The starting design is a 72-residue helical minibinder, modelled against the bacterial enzyme 2-C-methyl-D-erythritol 2,4-cyclodiphosphate synthase.

Target sequence: MARRRLWSTPDLQIQSPSAEWSGTKRQASRKDEHNMQNLPEFRVGEGCDVHRTIADRPLILGGVTVDCDFGLDGHSDADVLLHAIIDAMLGATGQGDIGEWFPNTDAKWKNADSVNLIQHVWNSLISGGWQLQNLDCTICCERPRLGPWKPLIRQRLAEILDVPEDRINVKAKSGEAVGPVGRGEAITAQAVVLLAKSPKNGV

Starting binder sequence: DDDDDDDDSRRRRRERRELLVDAIAEWALEELGLPAEDLELAKEIARAVFEDSDDPMIADRAFDEIVRRLRR

Structure prediction before any mutation:
């Protein structure tokens, strides 16, 4: 055994950079590996919200008015899905929650519709360099049946966030006649976002 | 009350209704596992429900009627 460098083969360089987790497939490019300092910063956030059902209000979910003889109670238009998405966005960026941004005591936001609230947050994040990679969400609702509404909600969310529809997924679940959702007393929403921030020196 | 605003309002309402009829019919066929050939019948069923009433639950009723008529 003449060469001491042979022991360096134990750590042999099966270089499998982390880029293969990008999901689109491949990472095969050597340039991609050598440009690690230009990778986006990724942040995940989640949010959830619940509102009680109440007669004589429109039901608004994801900015869509759903045909229904009841709606949701709350200080704003009570769009439980948009509120969950706002919380997810704030969570991803470490900026607190919707109640901190839009306190019920602030007259500036009284009667504002939830589209204005989410666009206020989203415009702030865009200005900070954030981009939406994807949004997945779930609405738990016993009545009305939301399956037929999911495409309209997905389309409206894409309009509100100014992103392609294929970055957004909307799921609907019933309460299975169990608990507050199953008894028709509440509708809940959950949202998860993946945000990316472009490298500042990548211009 | 502007005639142009009324016409635009009615047109937008009809367009929303058509989108909803399509979505209800497509969802119901997917739920029932029925072939695409039944789509026009499902749309006719949903449309008839929408024309019959101003029930605020009309979309849910349209879905239920499709299921009732086509599951059998």
């Amino acid at each position: 055994m003449a060469r001491r460098r042979l022991w360096s083969t134990p750590d042999l360089q099966i270089q499998s950079p982390s880029a293969e987790w990008s999901g689109t497939k491949r990472q095969a490019s050597r340039k991609d590996e050598h440009n690690m300092q230009n990778l986006p910063e990724f942040r995940v956030g989640e949010g959830c919200d619940v509102h009680r059902t109440i007669a004589d209000r429109p039901l608004i979910l994801g900015g869509v008015t759903v045909d229904c003889d009841f709606g949701l109670d709350g200080h704003s238009d009570a769009d439980v899905l948009l509120h969950a998405i706002i919380d997810a966005m704030l969570g991803a960026t470490g900026q607190g929650d919707i109640g901190e941004w839009f306190p019920n005591t602030d007259a500036k936001w009284k009667n504002a519709d939830s589209v204005n609230l989410i666009q206020h947050v989203w415009n702030s994040l865009i200005s900070g360099g954030w981009q939406l990679q994807n949004l997945d969400c779930t609405i738990c609702c016993e009545r009305p049946r939301l399956g037929p509404w999911k495409p309209l909600i997905r389309q409206r969310l894409a309009e509100i966030l100014d992103v392609p529809e294929d970055r957004i997924n909307v799921k609907a679940k019933s309460g299975e006649a169990v608990g507050p959702v199953g008894r028709g007393e509440a509708i809940t929403a959950q949202a998860v976002v993946l945000l990316a921030k472009s490298p500042k020196n990548g211009v | 009350d502007d005639d142009d605003d009324d016409d635009d309002s009615r047109r937008r309402r009809r367009e929303r209704r058509e989108l909803l009829v399509d979505a209800i019919a497509e969802w119901a066929l997917e739920e029932l596992g029925l072939p695409a050939e039944d789509l026009e019948l499902a749309k006719e069923i949903a449309r008839a429900v929408f024309e019959d009433s101003d029930d605020p639950m009309i979309a849910d009723r349209a879905f239920d009627e499709i299921v009732r008529r086509l599951r059998r």

Helix 1 of the binder lies against a target helix: Arg16 and Leu20 meet the target's Trp149, while Ala23, Ile24 and Trp27 gather around its Pro148. The binder's loop residues Pro56 and Met57 rest on the target loop bearing Cys68 and Asp69. From binder helix 3, Ile58 touches target Asp67, Ala59 touches Trp149, and Asp60, Phe63 and Asp64 converge on Arg145 in a second target loop.

Each trial mutates the best binder so far, called the parent sequence. All structures, and all gains, losses and neutral effects, are computational estimates rather than measurements.

## Trial 1: M57F

In this binder, M57F is predicted to boost binding. Met57 spans two target loops, touching Cys68 and Asp69 on one and Arg143 and Pro144 on the other. Phenylalanine keeps these partners and adds target Phe70, so its broad ring probably fills the space better. Binder Leu20 also gains contact with target Pro148. The mutation is carried forward.

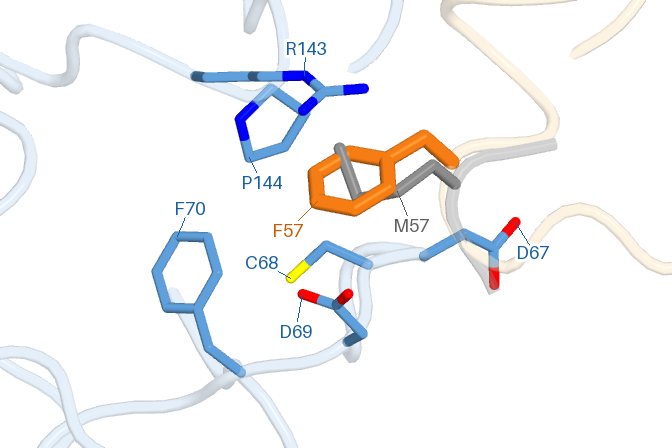
M57F among target Cys68, Asp69, Phe70, Arg143 and Pro144, with the old side chain gray, the new one orange and target residues blue. These views use one predicted model apiece and draw its polar contacts as dashes; the discussion ignores those that don't recur across predictions.

## Trial 2: L19R/W27F

Consider L19R/W27F, which improves predicted binding. Leu19 rests against target Leu152, whereas arginine only grazes Leu152 and Gln155. The smaller ring at position 27 stays on target Gly147 and Pro148 but leaves Arg145. With contacts thinning elsewhere too, they do not explain the gain, and neither mutation can be credited alone. Both enter the parent sequence.

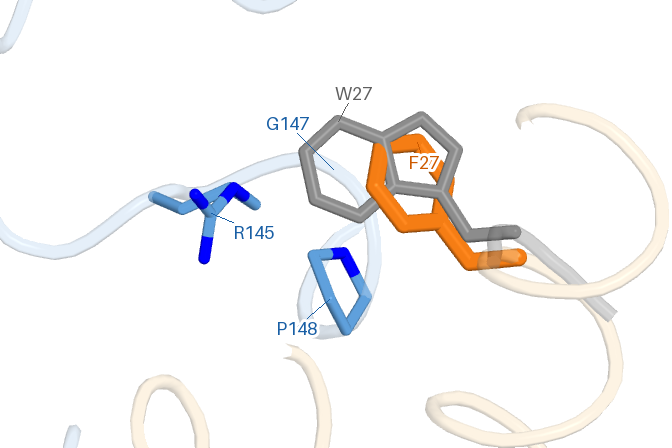
W27F beside target Arg145, Gly147 and Pro148.

## Trial 3: D7P/F57G

With D7P/F57G, modelled binding weakens. Position 7 has no lasting target contact in either form. Glycine at 57 gives up all of the ring's packing, and binder Arg16 loses its contacts as well. New backbone hydrogen bonds to target Asp67 apparently fail to compensate. The missing ring is the likelier cause, though proline may also disturb helix 1. The pair is discarded.

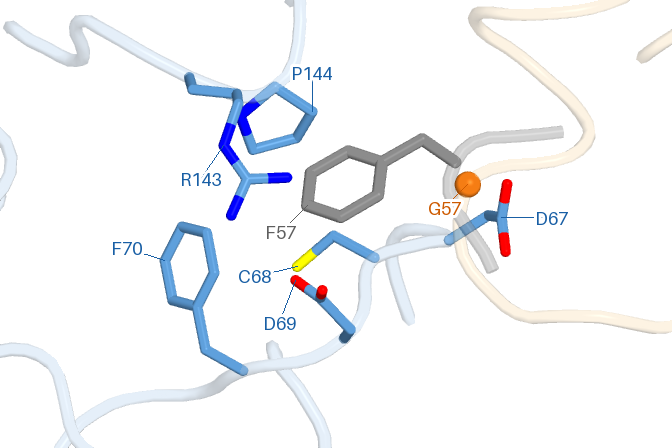
F57G with target Asp67, Cys68, Asp69, Phe70, Arg143 and Pro144.

## Trial 4: I58P

Summed up briefly, the prediction for I58P is much worse. Ile58 lies against target Asp67, which proline scarcely reaches, and nearby binder Pro56 loses its backbone hydrogen bond with target Cys68. Proline restricts the backbone and lacks an amide hydrogen, so it may distort the junction between the loop and helix 3. Ile58 stays.

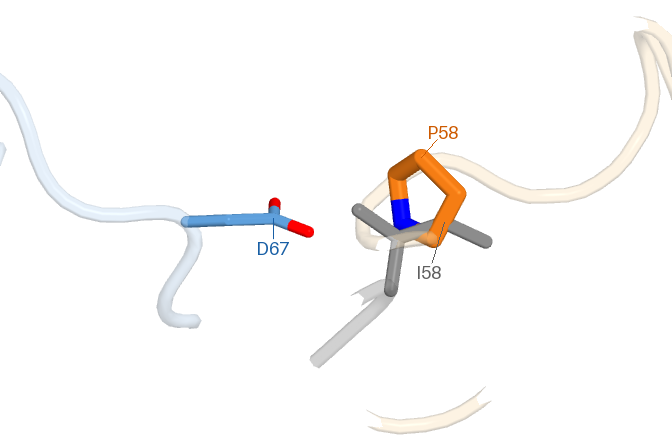
I58P next to target Asp67.

## Trial 5: L20V/D60W

In this binder, L20V/D60W sharply reduces predicted binding. In the parent sequence, Leu20 contacts target Trp149 and Leu152, while Asp60 touches Pro144 and holds Arg145 through a salt bridge and a hydrogen bond to its backbone. The variant cannot be placed reliably, so its contacts are unknown. Replacing a small anion with a bulky ring plausibly disrupts the Arg145 site, but valine may share the blame. Neither is kept.

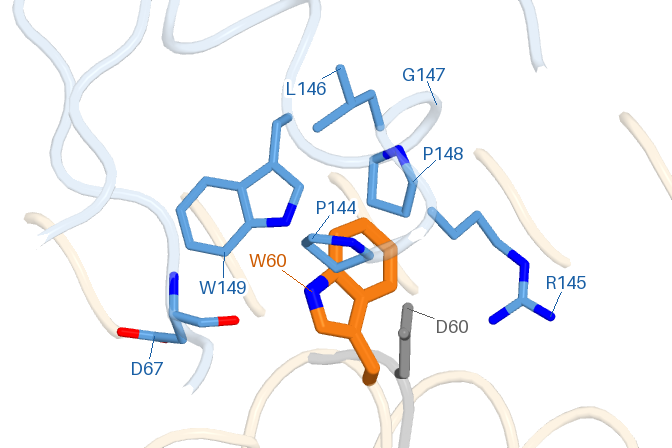
D60W, overlaid on the pose of the parent sequence, near target Pro144, Arg145 and Trp149.

## Trial 6: P56K

Consider P56K, which is expected to worsen binding. Lysine preserves both the backbone hydrogen bond with target Cys68 and the packing against Cys68 and Asp69, so the contacts offer no explanation. One possibility is that proline holds the binder loop in a shape ready for this pairing. Pro56 is retained.

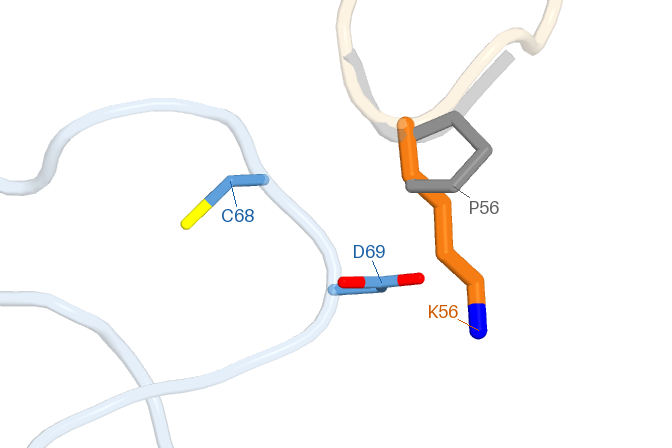
P56K beside target Cys68 and Asp69.

## Trial 7: R19W

With R19W, computed binding weakens greatly. Arg19 only brushes target Leu152 and Gln155, whereas tryptophan settles against both. The loss is not evident from these contacts, a reminder that a larger area of contact need not make a better design. The parent sequence keeps Arg19.

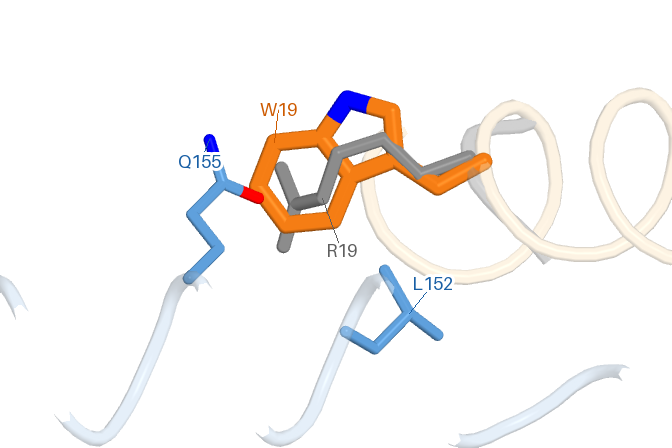
R19W beside target Leu152 and Gln155.

## Trial 8: R16F/A23S

In a word, the prediction for R16F/A23S is better. Arg16 forms a salt bridge with target Asp67, hydrogen-bonds to the Thr65 backbone and leans on Trp149. Phenylalanine trades the polar links for a nonpolar patch of target Val64, Trp149 and Leu152, a natural setting for an aromatic ring. Ala23 is only loosely in touch with the target helix, while serine sits against Pro148 and hydrogen-bonds to its backbone. Either change could drive the gain, and both are carried forward.

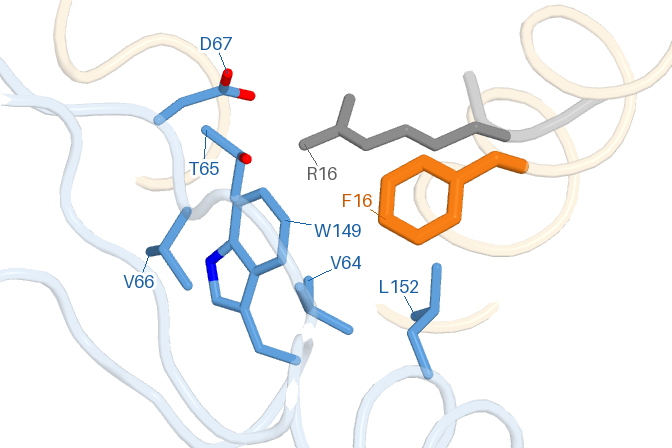
R16F among target Val64, Thr65, Asp67, Trp149 and Leu152.

## Trial 9: P56N/D60S

In this binder, P56N/D60S is predicted to reduce binding severely. Asn56 lacks the backbone hydrogen bond with target Cys68, and Ser60 gives up the hold on Pro144 and Arg145. Binder Phe57 also parts from target Phe70 and Arg143. Although binder Glu31 picks up a salt bridge with Arg145, loosening the grip on both target loops probably outweighs it. The pair is dropped.

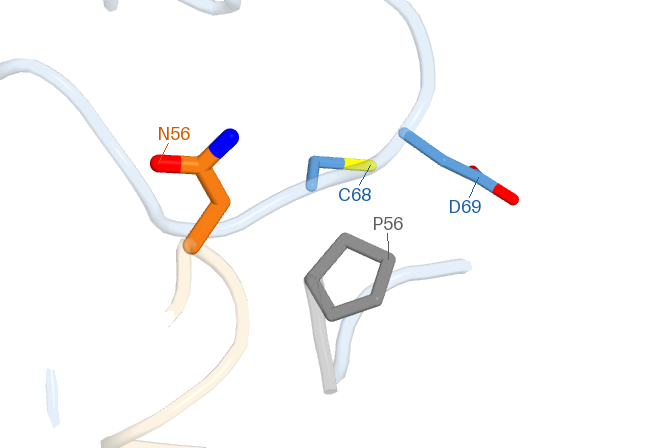
P56N beside target Cys68 and Asp69.

## Trial 10: R17K

Consider R17K, which leaves predicted binding about where it was. Arg17 makes a salt bridge with target Asp67 in the parent sequence, while lysine, despite the same charge, finds no steady partner. The bridge seems to contribute little, as is common for ion pairs exposed to water. Arg17 remains.

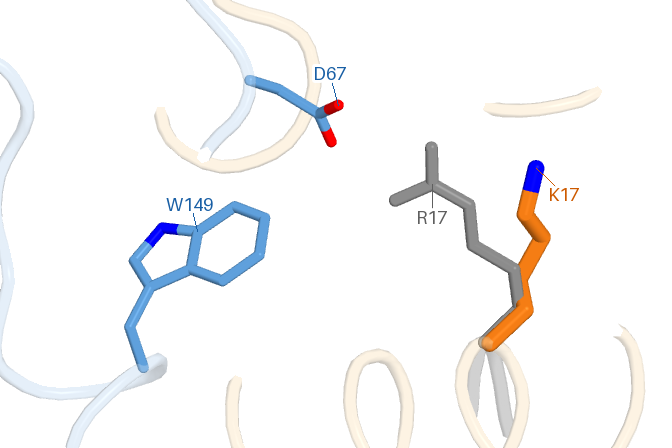
R17K with target Asp67 and Trp149.

## Trial 11: F16M/D60A

With F16M/D60A, modelled binding falls steeply. A flexible chain replaces the ring that lay on target Val64, Trp149 and Leu152, and alanine removes the carboxylate that held Arg145. No dependable bound arrangement emerges. Every replacement of Asp60 so far accompanies a large loss, which implicates it, although each comes with a second mutation. The parent sequence stands.

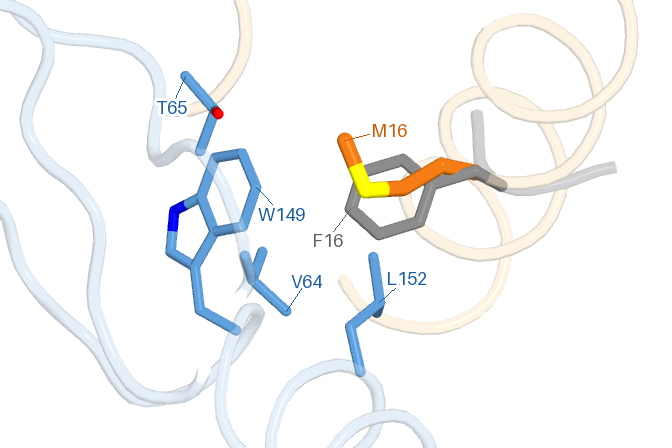
F16M with target Val64, Thr65, Trp149 and Leu152.

## Trial 12: F27L/F63Y

The one-word summary of F27L/F63Y, as computed, is neutral. Leu27 still covers target Gly147 and Pro148 but no longer reaches Lys150, and Tyr63 lies against target Arg145 as phenylalanine does. A nonaromatic residue at 27 and an added hydroxyl at 63 appear tolerable together, but neither is adopted.

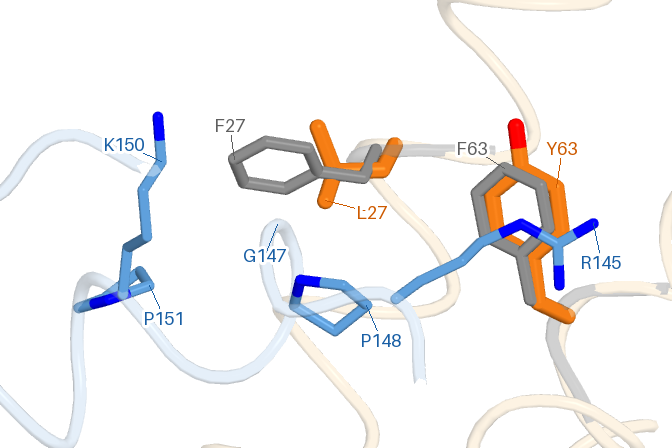
F27L/F63Y with target Arg145, Gly147, Pro148 and Lys150.

## Trial 13: L20V/I24F

In this binder, L20V/I24F greatly reduces expected binding. Val20 keeps leucine's partners, target Trp149 and Leu152, and Phe24 adds Trp149 to the existing contact with Pro148. However, binder Phe16 loses its packing against Trp149, as do Arg19 against Leu152 and Ser23 against Pro148. The new ring may displace its neighbours, or valine, shorter and less suited to helices, may support them poorly. Both mutations are set aside.

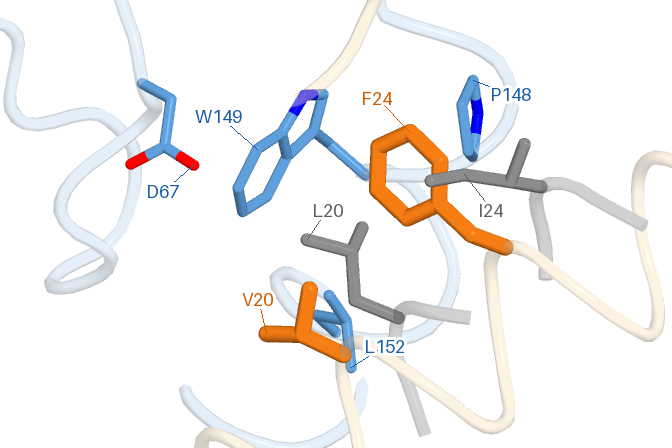
L20V/I24F with target Pro148, Trp149 and Leu152.

## Trial 14: F27Y/P56M

Consider F27Y/P56M, which makes predicted binding far worse. Tyr27 stays on target Gly147 and Pro148 and exchanges Lys150 for Arg145. Met56 keeps proline's contacts with target Cys68 and Asp69, hydrogen bond included. Such small changes hardly account for the loss, but the resemblance to P56K suggests that the loop again misses proline's rigidity. Neither mutation is kept.

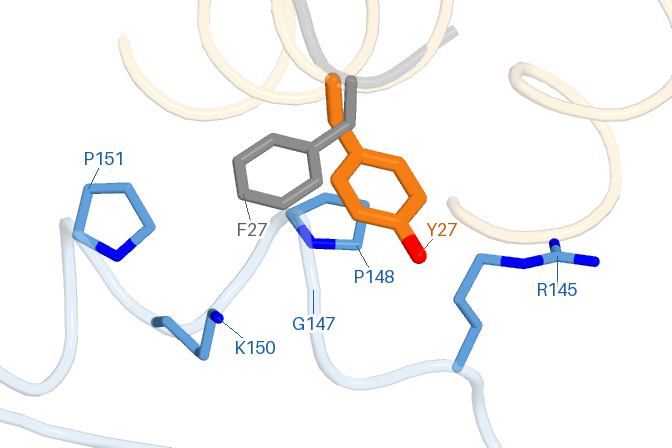
F27Y with target Arg145, Gly147, Pro148 and Lys150.

## Trial 15: D64E

With D64E, computed binding holds steady. Asp64 forms a salt bridge with target Arg145, whereas the longer glutamate makes only glancing contact. This bridge appears dispensable, perhaps because binder Asp60 already pairs with the same arginine. The parent sequence keeps Asp64.

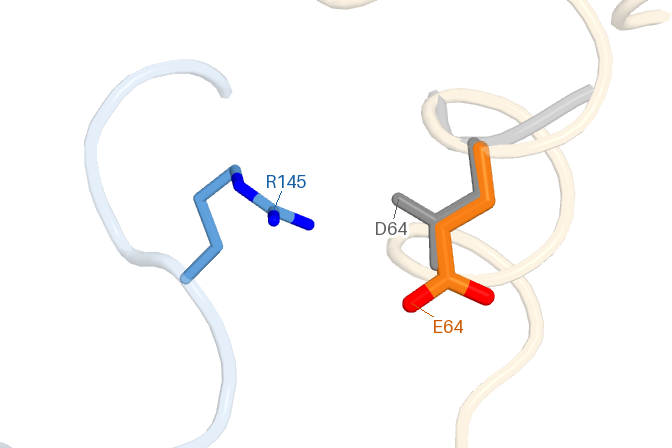
D64E next to target Arg145.

## Trial 16: F27A

Put in a word, the predicted effect of F27A is neutral. The ring's packing against target Gly147, Pro148 and Lys150 shrinks to a faint touch on Pro148. Despite its several partners, the ring seems to add little in this setting. With nothing gained, Phe27 stays.

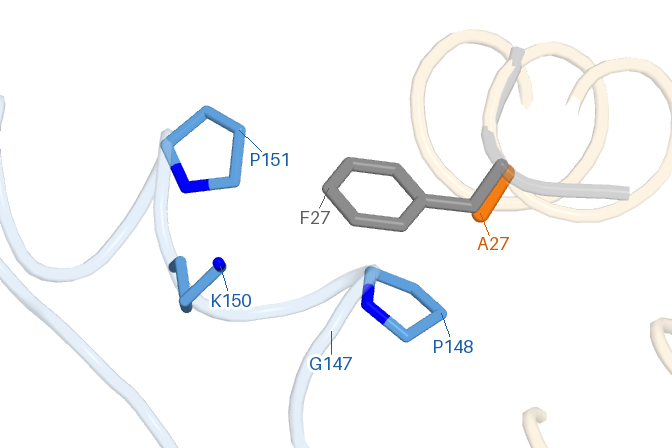
F27A with target Gly147, Pro148 and Lys150.

## Trial 17: F27Y/D64E

In this binder, F27Y/D64E does not appreciably alter predicted binding. Tyr27 again trades target Lys150 for Arg145, and this time Glu64 preserves the salt bridge with that arginine. Since tyrosine is tolerated here, P56M becomes the likelier source of the loss in trial 14. The parent sequence is unchanged.

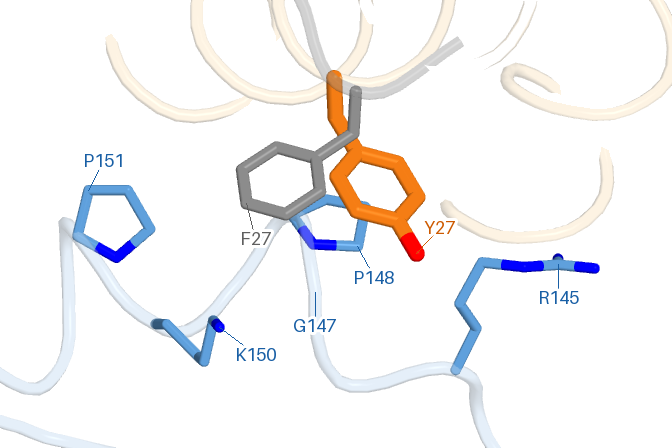
F27Y beside target Arg145, Gly147, Pro148, Lys150 and Pro151.

## The resulting design and what the target favors

The best design is the one reached in trial 8. It carries R16F/L19R/A23S/W27F/M57F and is predicted to bind far better than the start, with a confidently modelled interface.

Final binder sequence: DDDDDDDDSRRRRREFRERLVDSIAEFALEELGLPAEDLELAKEIARAVFEDSDDPFIADRAFDEIVRRLRR

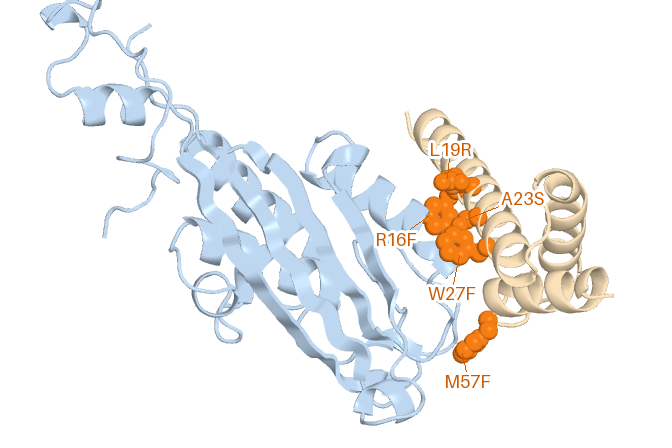
The whole final complex, with the target pale blue, the binder pale orange and the side chains that differ from the start as orange spheres.

Along the target helix, the predictions favor a largely nonpolar binder face: Phe16 and Leu20 against target Trp149 and Leu152, with Ile24 and a small hydrogen-bonding Ser23 at Pro148. The benefit of Phe16 and Ser23 is seen only as a pair. At the target loops, they favor a rigid Pro56 whose backbone pairs with target Cys68, an aromatic Phe57 reaching Phe70, and Ile58 against Asp67. They also point to a compact acidic residue, Asp60, engaging both the charge and the backbone of target Arg145.

Binder positions 17, 63 and 64 accept the conservative changes tried, and position 27 accepts even alanine. The predictions argue against replacing Pro56 or Asp60, removing the ring at 57, placing proline at 58 or tryptophan at 19, and combining a shorter side chain at 20 with a bulkier one at 24.